# Side-chain swaps in a minibinder against the vanillate O-demethylase ferredoxin subunit

The starting design was a helical minibinder of 66 residues that could not be placed with confidence on its target, the ferredoxin subunit of vanillate O-demethylase from Actinomycetes.

Target sequence, possibly a single domain of the protein: MTEHAPASFEIELRRTGVVRVVPADRTALEIVRQELPHAEFNCLQGECGACVATVLDGIPDHRDTVLSQRARDAGKRVILCVSRSLTPRLAVDL

Starting binder: QMSFIELAADNYSPELVEKFRKEVKKNGLEKAMEKYRDEMYKITPNPKATDRLMLAAGKEILKELQ

Folding the sequences together gives this model.
Amino acid sequence: MTEHAPASFEIELRRTGVVRVVPADRTALEIVRQELPHAEFNCLQGECGACVATVLDGIPDHRDTVLSQRARDAGKRVILCVSRSLTPRLAVDL
Amino acid sequence: QMSFIELAADNYSPELVEKFRKEVKKNGLEKAMEKYRDEMYKITPNPKATDRLMLAAGKEILKELQ
Repeated sequence: MTEHAPASFEIELRRTGVVRVVPADRTALEIVRQELPHAEFNCLQGECGACVATVLDGIPDHRDTVLSQRARDAGKRVILCVSRSLTPRLAVDL
Repeated sequence: QMSFIELAADNYSPELVEKFRKEVKKNGLEKAMEKYRDEMYKITPNPKATDRLMLAAGKEILKELQ
């Protein structure tokens, strides 16, 4: 019996107040780009930091390899192309 | 969008990034990368990512000089 589903979460784009669901099979960056087609990216592998966003609320689930442990512990940055959220909603300064 | 200089300060420290900035201005980006590489590698999990971030931050510093 499989009682758990892949985790989804909501991403809030605080500058406009837009809130969207990030399904388990999509990245936050993909969802953000639907609203902000010019959102920056490069490697898409969590290695370069180009898709970094500032976290205003919520706790990131860090899956990148660019943030230091100090930065991960502070919870102020998220790498949108690979990272997700430990909280039901993650608000970012976009 | 957030600058690479700001991300570097979060990752390493404001003090280390300020030393890096001064070295970029004095001796150029390549020398600054060489001087601070080992210290930064001790802090982050991925040397490739460290190089990319500090190169990007260094390019922003160079733009400030223009």

Each mutant was made from the current lead, the best design up to that point, and compared with it. All structures and all gains or losses in binding were computed, and none was checked by experiment.

## L7I

The L7I swap lowered predicted affinity. Neither design had a reliable pose, so contacts could not explain the difference.

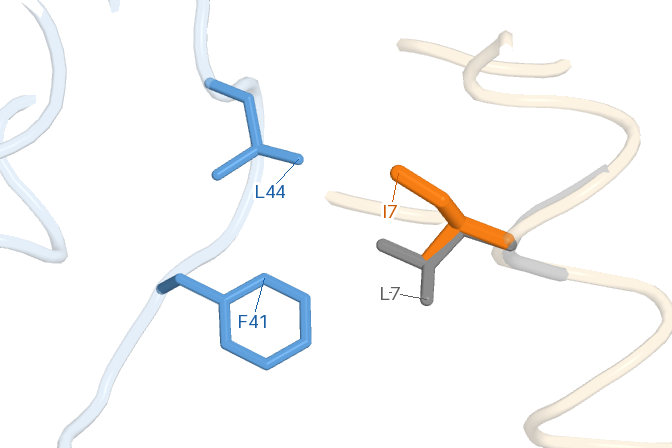
L7I near target Phe41 and Leu44, with the old binder laid onto the new pose, the old side chain gray, the new one orange and target residues blue. Each close-up shows one of several predicted models, with close polar atoms joined by dashes; the text counts only contacts that most of the models share.

## D10Q

The D10Q mutant was a poorer predicted binder than the start. The swap removed a negative charge, but with both poses uncertain, no particular interaction could be blamed.

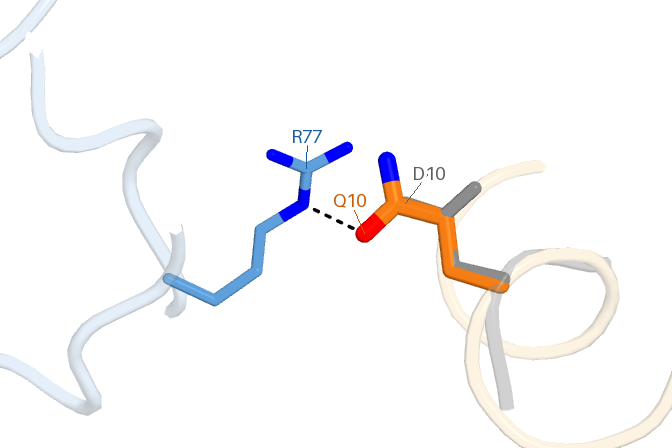
D10Q near target Arg77, with the old binder laid onto the new pose.

## M2I

M2I gave a far better predicted binder, which became the current lead. The binder now had a defined pose, in which Ile2, in the N-terminal loop, packed against target Val52 and Arg77. Isoleucine is branched and less flexible than methionine, and may have fitted more snugly against the valine and the nonpolar stem of the arginine.

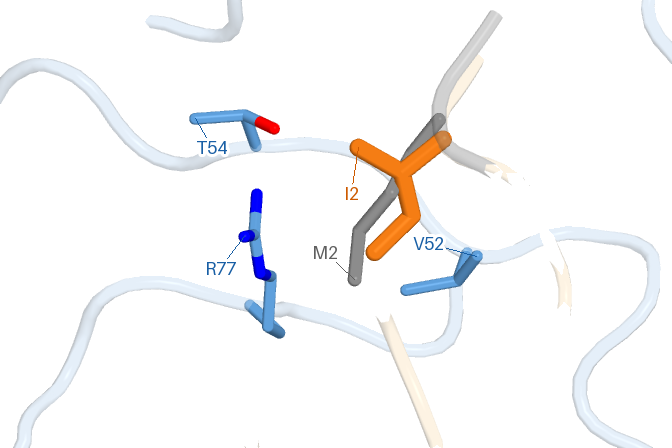
M2I with target Val52, Thr54 and Arg77.

## N11D + N46L + A49E

With N11D + N46L + A49E, predicted affinity was much lower. In the lead, binder Asn11 hydrogen-bonded to target Val66 and Ser68, Asn46 bonded to target Thr65, and Ala49 lay against target Glu47 and Val66. The mutant had no dependable pose. Lost hydrogen bonds and added negative charge were both plausible causes.

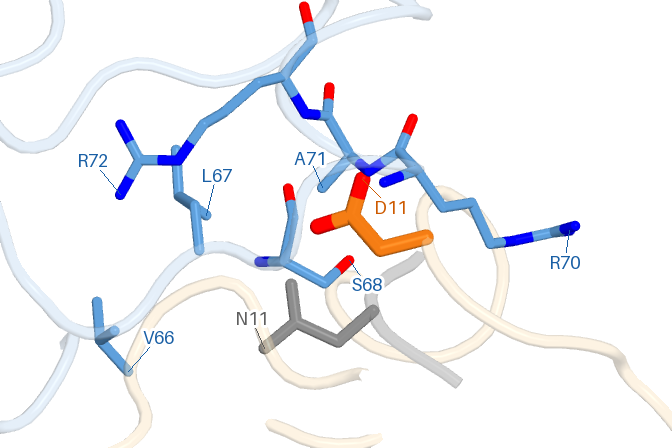
N11D laid onto the earlier pose, near target Val66, Leu67 and Ser68.

## D10Y + I43A + N46D

The D10Y + I43A + N46D mutant was a far poorer predicted binder. Tyr10 gained hydrogen bonds to the target backbone at Ala71 and Lys76, but gave up the salt bridge from Asp10 to target Arg77. Asp46 still touched target Thr65 without bonding to it, while binder position 43 stayed peripheral. The new contacts apparently did not make up for the losses.

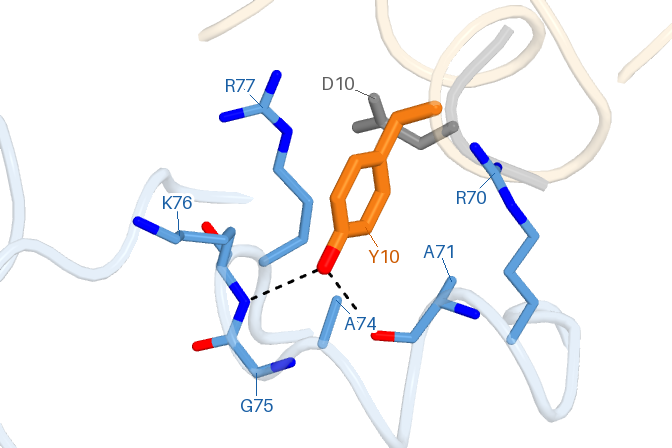
D10Y with target Arg70, Ala71, Lys76 and Arg77.

## P45I

Predicted affinity was lower after P45I. Pro45 had made no lasting target contact, whereas Ile45 rested on target Thr65. Elsewhere, binder Phe4 lost its packing on target Gly49, and Asn11 and Thr44 each lost an interaction with target Ser68. The rigid proline may have helped indirectly, by holding its loop in shape.

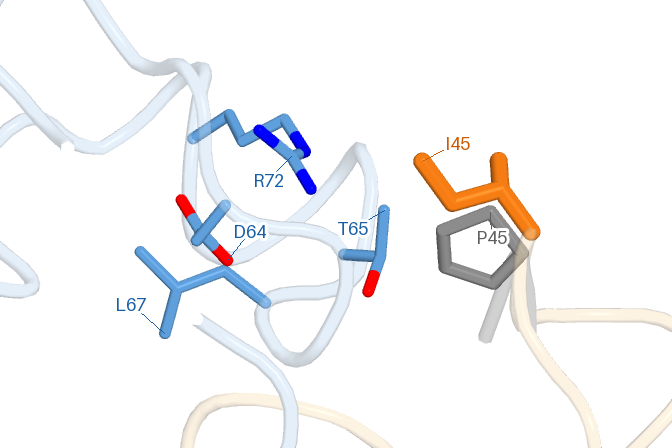
P45I with target Asp64, Thr65, Leu67 and Arg72.

## N11E + I43L + K48N

Combining N11E + I43L + K48N lowered predicted affinity sharply and left the pose unresolved. The swaps replaced both the Asn11 amide, which had bonded to the target backbone, and Lys48, which had formed a salt bridge with target Glu47. Either probably mattered more than Ile43, which had only grazed the target.

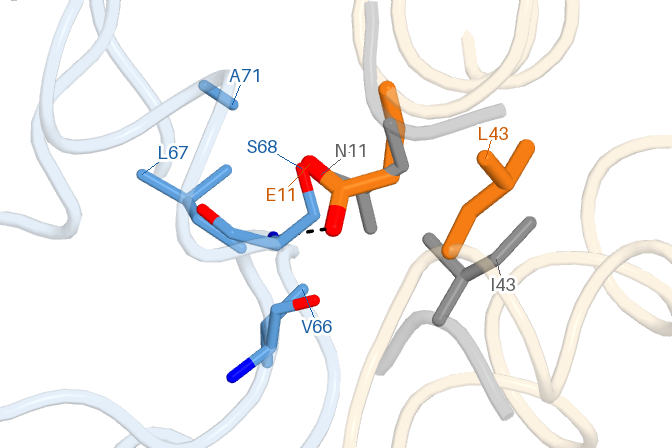
N11E + I43L with target Val66, Leu67, Ser68 and Ala71.

## I2T + L7I + D10I

I2T + L7I + D10I produced a much poorer predicted binder that could not be reliably placed. Ile2 and Leu7 had both packed against target Val52, and Asp10 had paired with target Arg77. Nonpolar packing and charge pairing were thus altered together, and their shares in the loss were unknown.

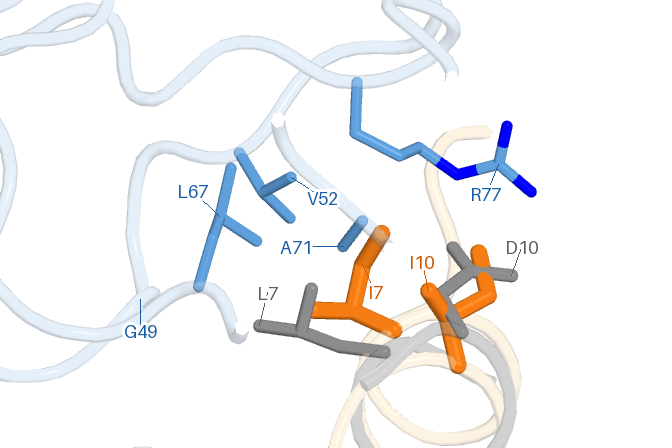
L7I + D10I with target Gly49, Val52 and Arg77.

## A49E

On its own, A49E gave far lower predicted affinity and an uncertain pose. The methyl group of Ala49 had sat against target Glu47 and Val66. A larger, acidic side chain probably crowded this spot or repelled the target glutamate.

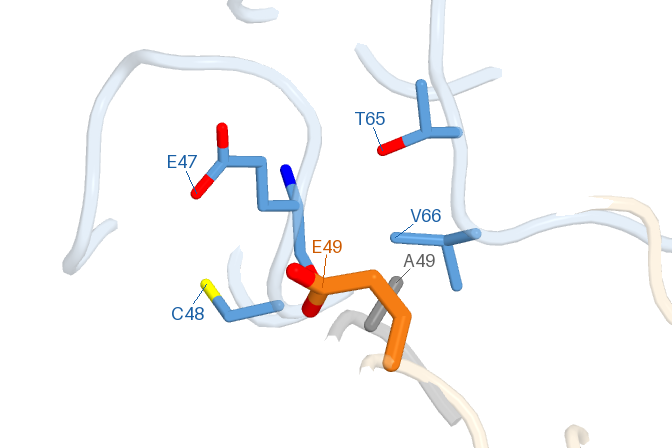
A49E with target Glu47, Cys48, Thr65 and Val66.

## D10W

The D10W mutant was a much poorer predicted binder. Trp10 kept the backbone hydrogen bond to target Arg70 and spread across target Ala71, Ala74, Lys76 and Arg77, but could not form a salt bridge. Binder Glu6 paired with Arg77 instead. Neither this substitute nor the broader packing appeared to replace what aspartate had supplied.

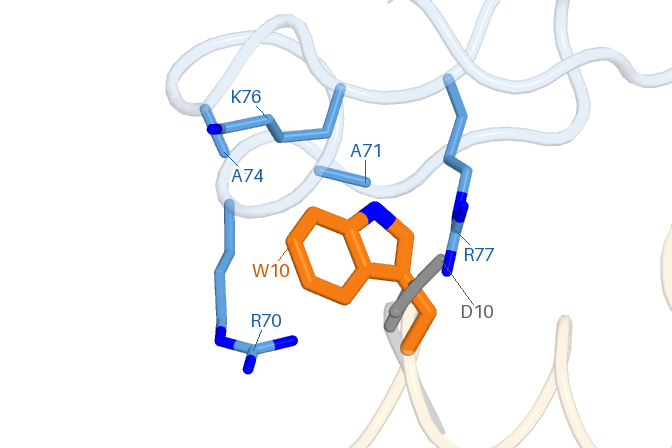
D10W with target Arg70, Ala71, Ala74, Lys76 and Arg77.

## N11W

N11W reduced predicted affinity greatly, and no clear pose remained. Asn11 had nestled against target Leu67 and Ser68 while hydrogen-bonding to the backbone of Val66 and Ser68. Its small amide can both donate and accept hydrogen bonds, an arrangement that a bulky indole was unlikely to reproduce.

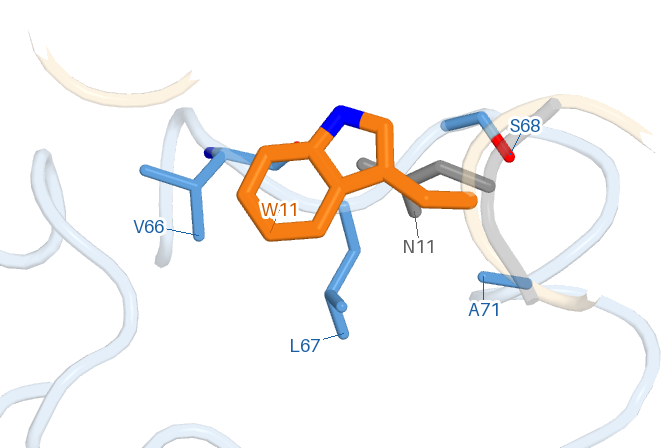
N11W with target Val66, Leu67, Ser68 and Ala71.

## S13G

S13G raised predicted affinity and joined M2I in the current lead. This loop position only brushed target Arg70 before and after, and hydrogen bonds from binder Gln1 to target Glu40 and from the Asp10 backbone to target Arg70 disappeared. The contacts did not explain the gain, though glycine may have eased the turn after the first helix.

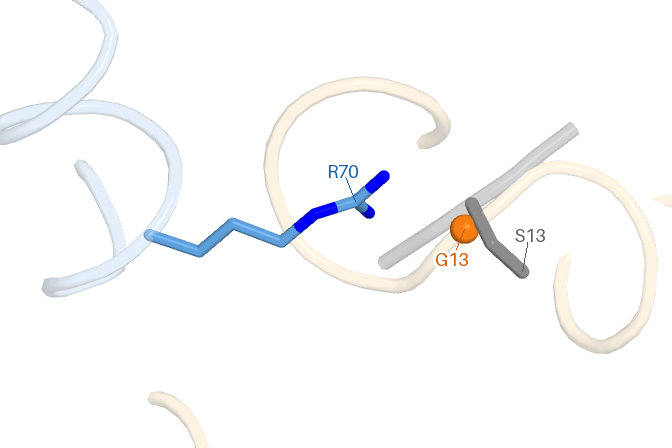
S13G with target Arg70.

## Q1S + F4Y + T44H

The Q1S + F4Y + T44H mutant was a better predicted binder, and all three swaps were carried forward. Thr44 had simply rested on target Ser68, whereas His44 packed against Leu67 and Ser68 and hydrogen-bonded to the target backbone at Thr65 and Val66. Ser1 and Tyr4 touched the target more lightly than their predecessors.

Elsewhere, binder Ile2 extended its packing to target Ala53 and Thr54, and the Ala9 backbone bonded to target Arg70, while binder Asn46 and Ala49 let go of target Thr65 and Glu47, respectively. His44 was a plausible contributor, but this mutant did not separate the swaps.

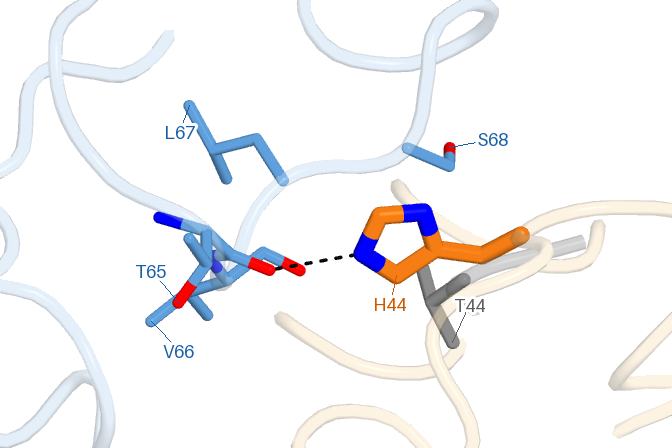
T44H with target Thr65, Val66, Leu67 and Ser68.

## A49L

A49L gave lower predicted affinity than the new lead. Ala49 had only skimmed target Thr65, while Leu49 packed against target Val66, and binder Asn46 gained a bond to the Thr65 backbone. However, Ile2 withdrew from target Ala53 and Thr54, and Asn11 lost a hydrogen bond to target Ser68. The extra bulk may have nudged the binder away from more useful contacts.

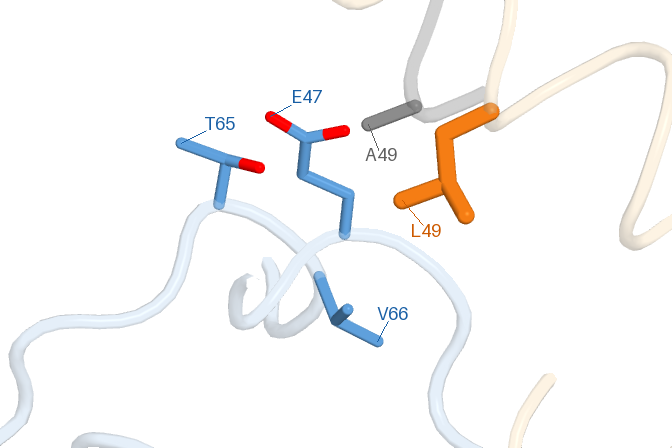
A49L with target Glu47, Thr65 and Val66.

## L7W

The L7W swap made a far poorer predicted binder, without a trustworthy pose. Leu7 had packed from the first helix onto target Val52, in a space that was probably too tight for tryptophan.

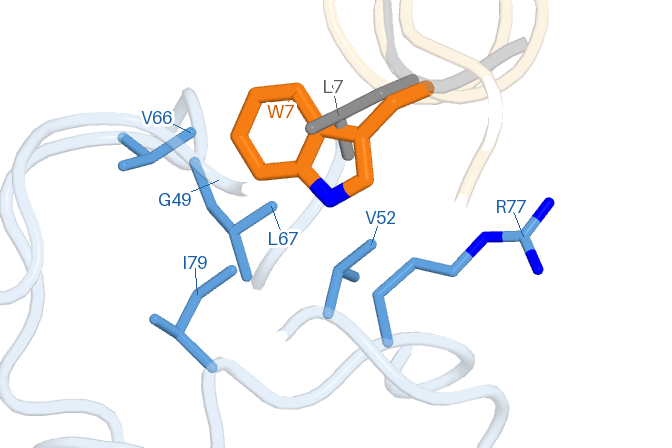
L7W laid onto the earlier pose, near target Gly49, Val52, Val66 and Leu67.

## D10E + H44N + A49R

Predicted affinity fell steeply with D10E + H44N + A49R, and the binder's placement became uncertain. The swaps lengthened the acid facing target Arg77, removed the histidine bonded to the target backbone, and put a long side chain near target Thr65. Any of these could have been responsible.

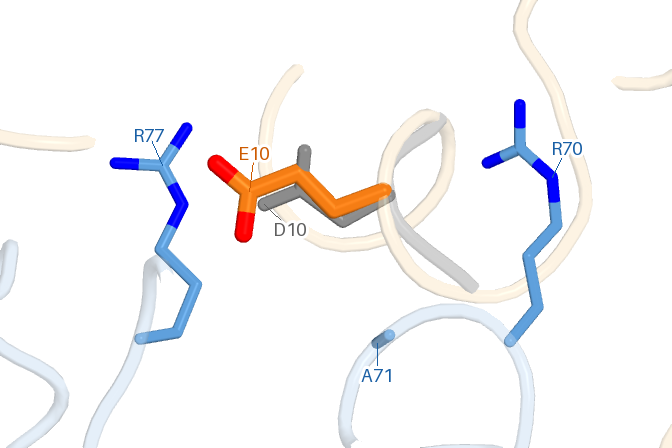
D10E laid onto the earlier pose, near target Arg70, Ala71 and Arg77.

## H44S

H44S yielded a much poorer predicted binder. Ser44 scarcely reached target Thr65 and Val66, losing the histidine's hydrogen bonds and packing. Binder Tyr4 and Asn46 gained contacts with target Ala50 and Thr65, respectively, but Ile2 and Asn11 lost some of theirs. This single swap suggested that the reach of histidine helped seat the wider interface.

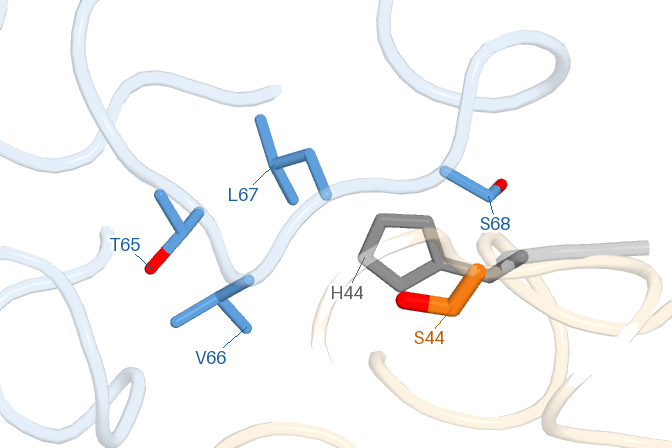
H44S with target Thr65, Val66, Leu67 and Ser68.

## L7S

With L7S, predicted affinity was far lower and the pose was no longer well defined. Small, polar serine presumably could not cover target Val52 as leucine had. Since isoleucine and tryptophan also fared worse, the position seemed to depend on shape as well as hydrophobicity.

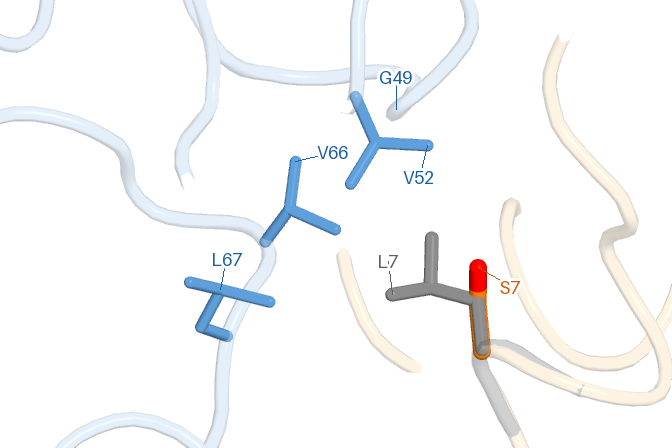
L7S laid onto the earlier pose, near target Gly49, Val52, Val66 and Leu67.

## Q1S + M2I + F4Y + S13G + T44H

The best design overall carried these five swaps. It was a far better predicted binder than the start, and its interface was modelled with confidence.

Final binder: SISYIELAADNYGPELVEKFRKEVKKNGLEKAMEKYRDEMYKIHPNPKATDRLMLAAGKEILKELQ

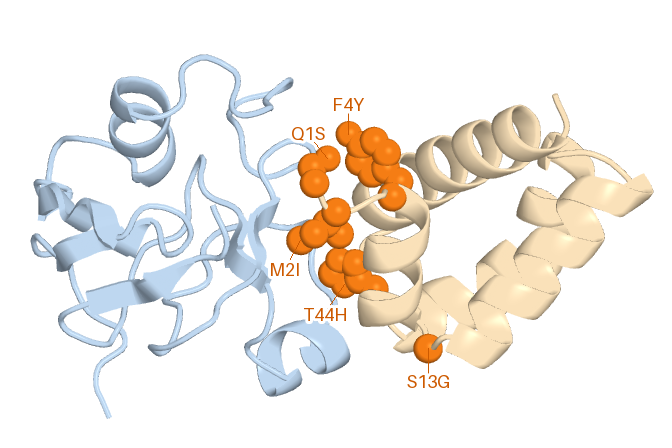
The final complex, with the target pale blue, the binder pale orange and side chains that differ from the start as orange spheres.

## What the predictions favored

The predictions favored well-fitted aliphatic side chains around target Val52, namely isoleucine at binder position 2 and leucine at 7. Along the target loop from Thr65 to Ser68, they favored polar side chains able to reach the backbone, supplied by Asn11 and His44. Complementary charges completed the interface: binder Asp10 paired with target Arg77, and Lys48 and Arg52 with target Glu47, although neither basic residue was swapped alone. The backbone of binder Ala9 and Asp10 also bonded to target Arg70.

At the binder's margins, the preferred residues were glycine at 13, proline at 45 and alanine at 49. The changes to avoid were tryptophan at 7 or 11, serine at 7 or 44, loss of the acid at 10, and bulk or negative charge at 49. Added local packing did not raise predicted affinity when it cost the Asp10 salt bridge or an Asn11 hydrogen bond.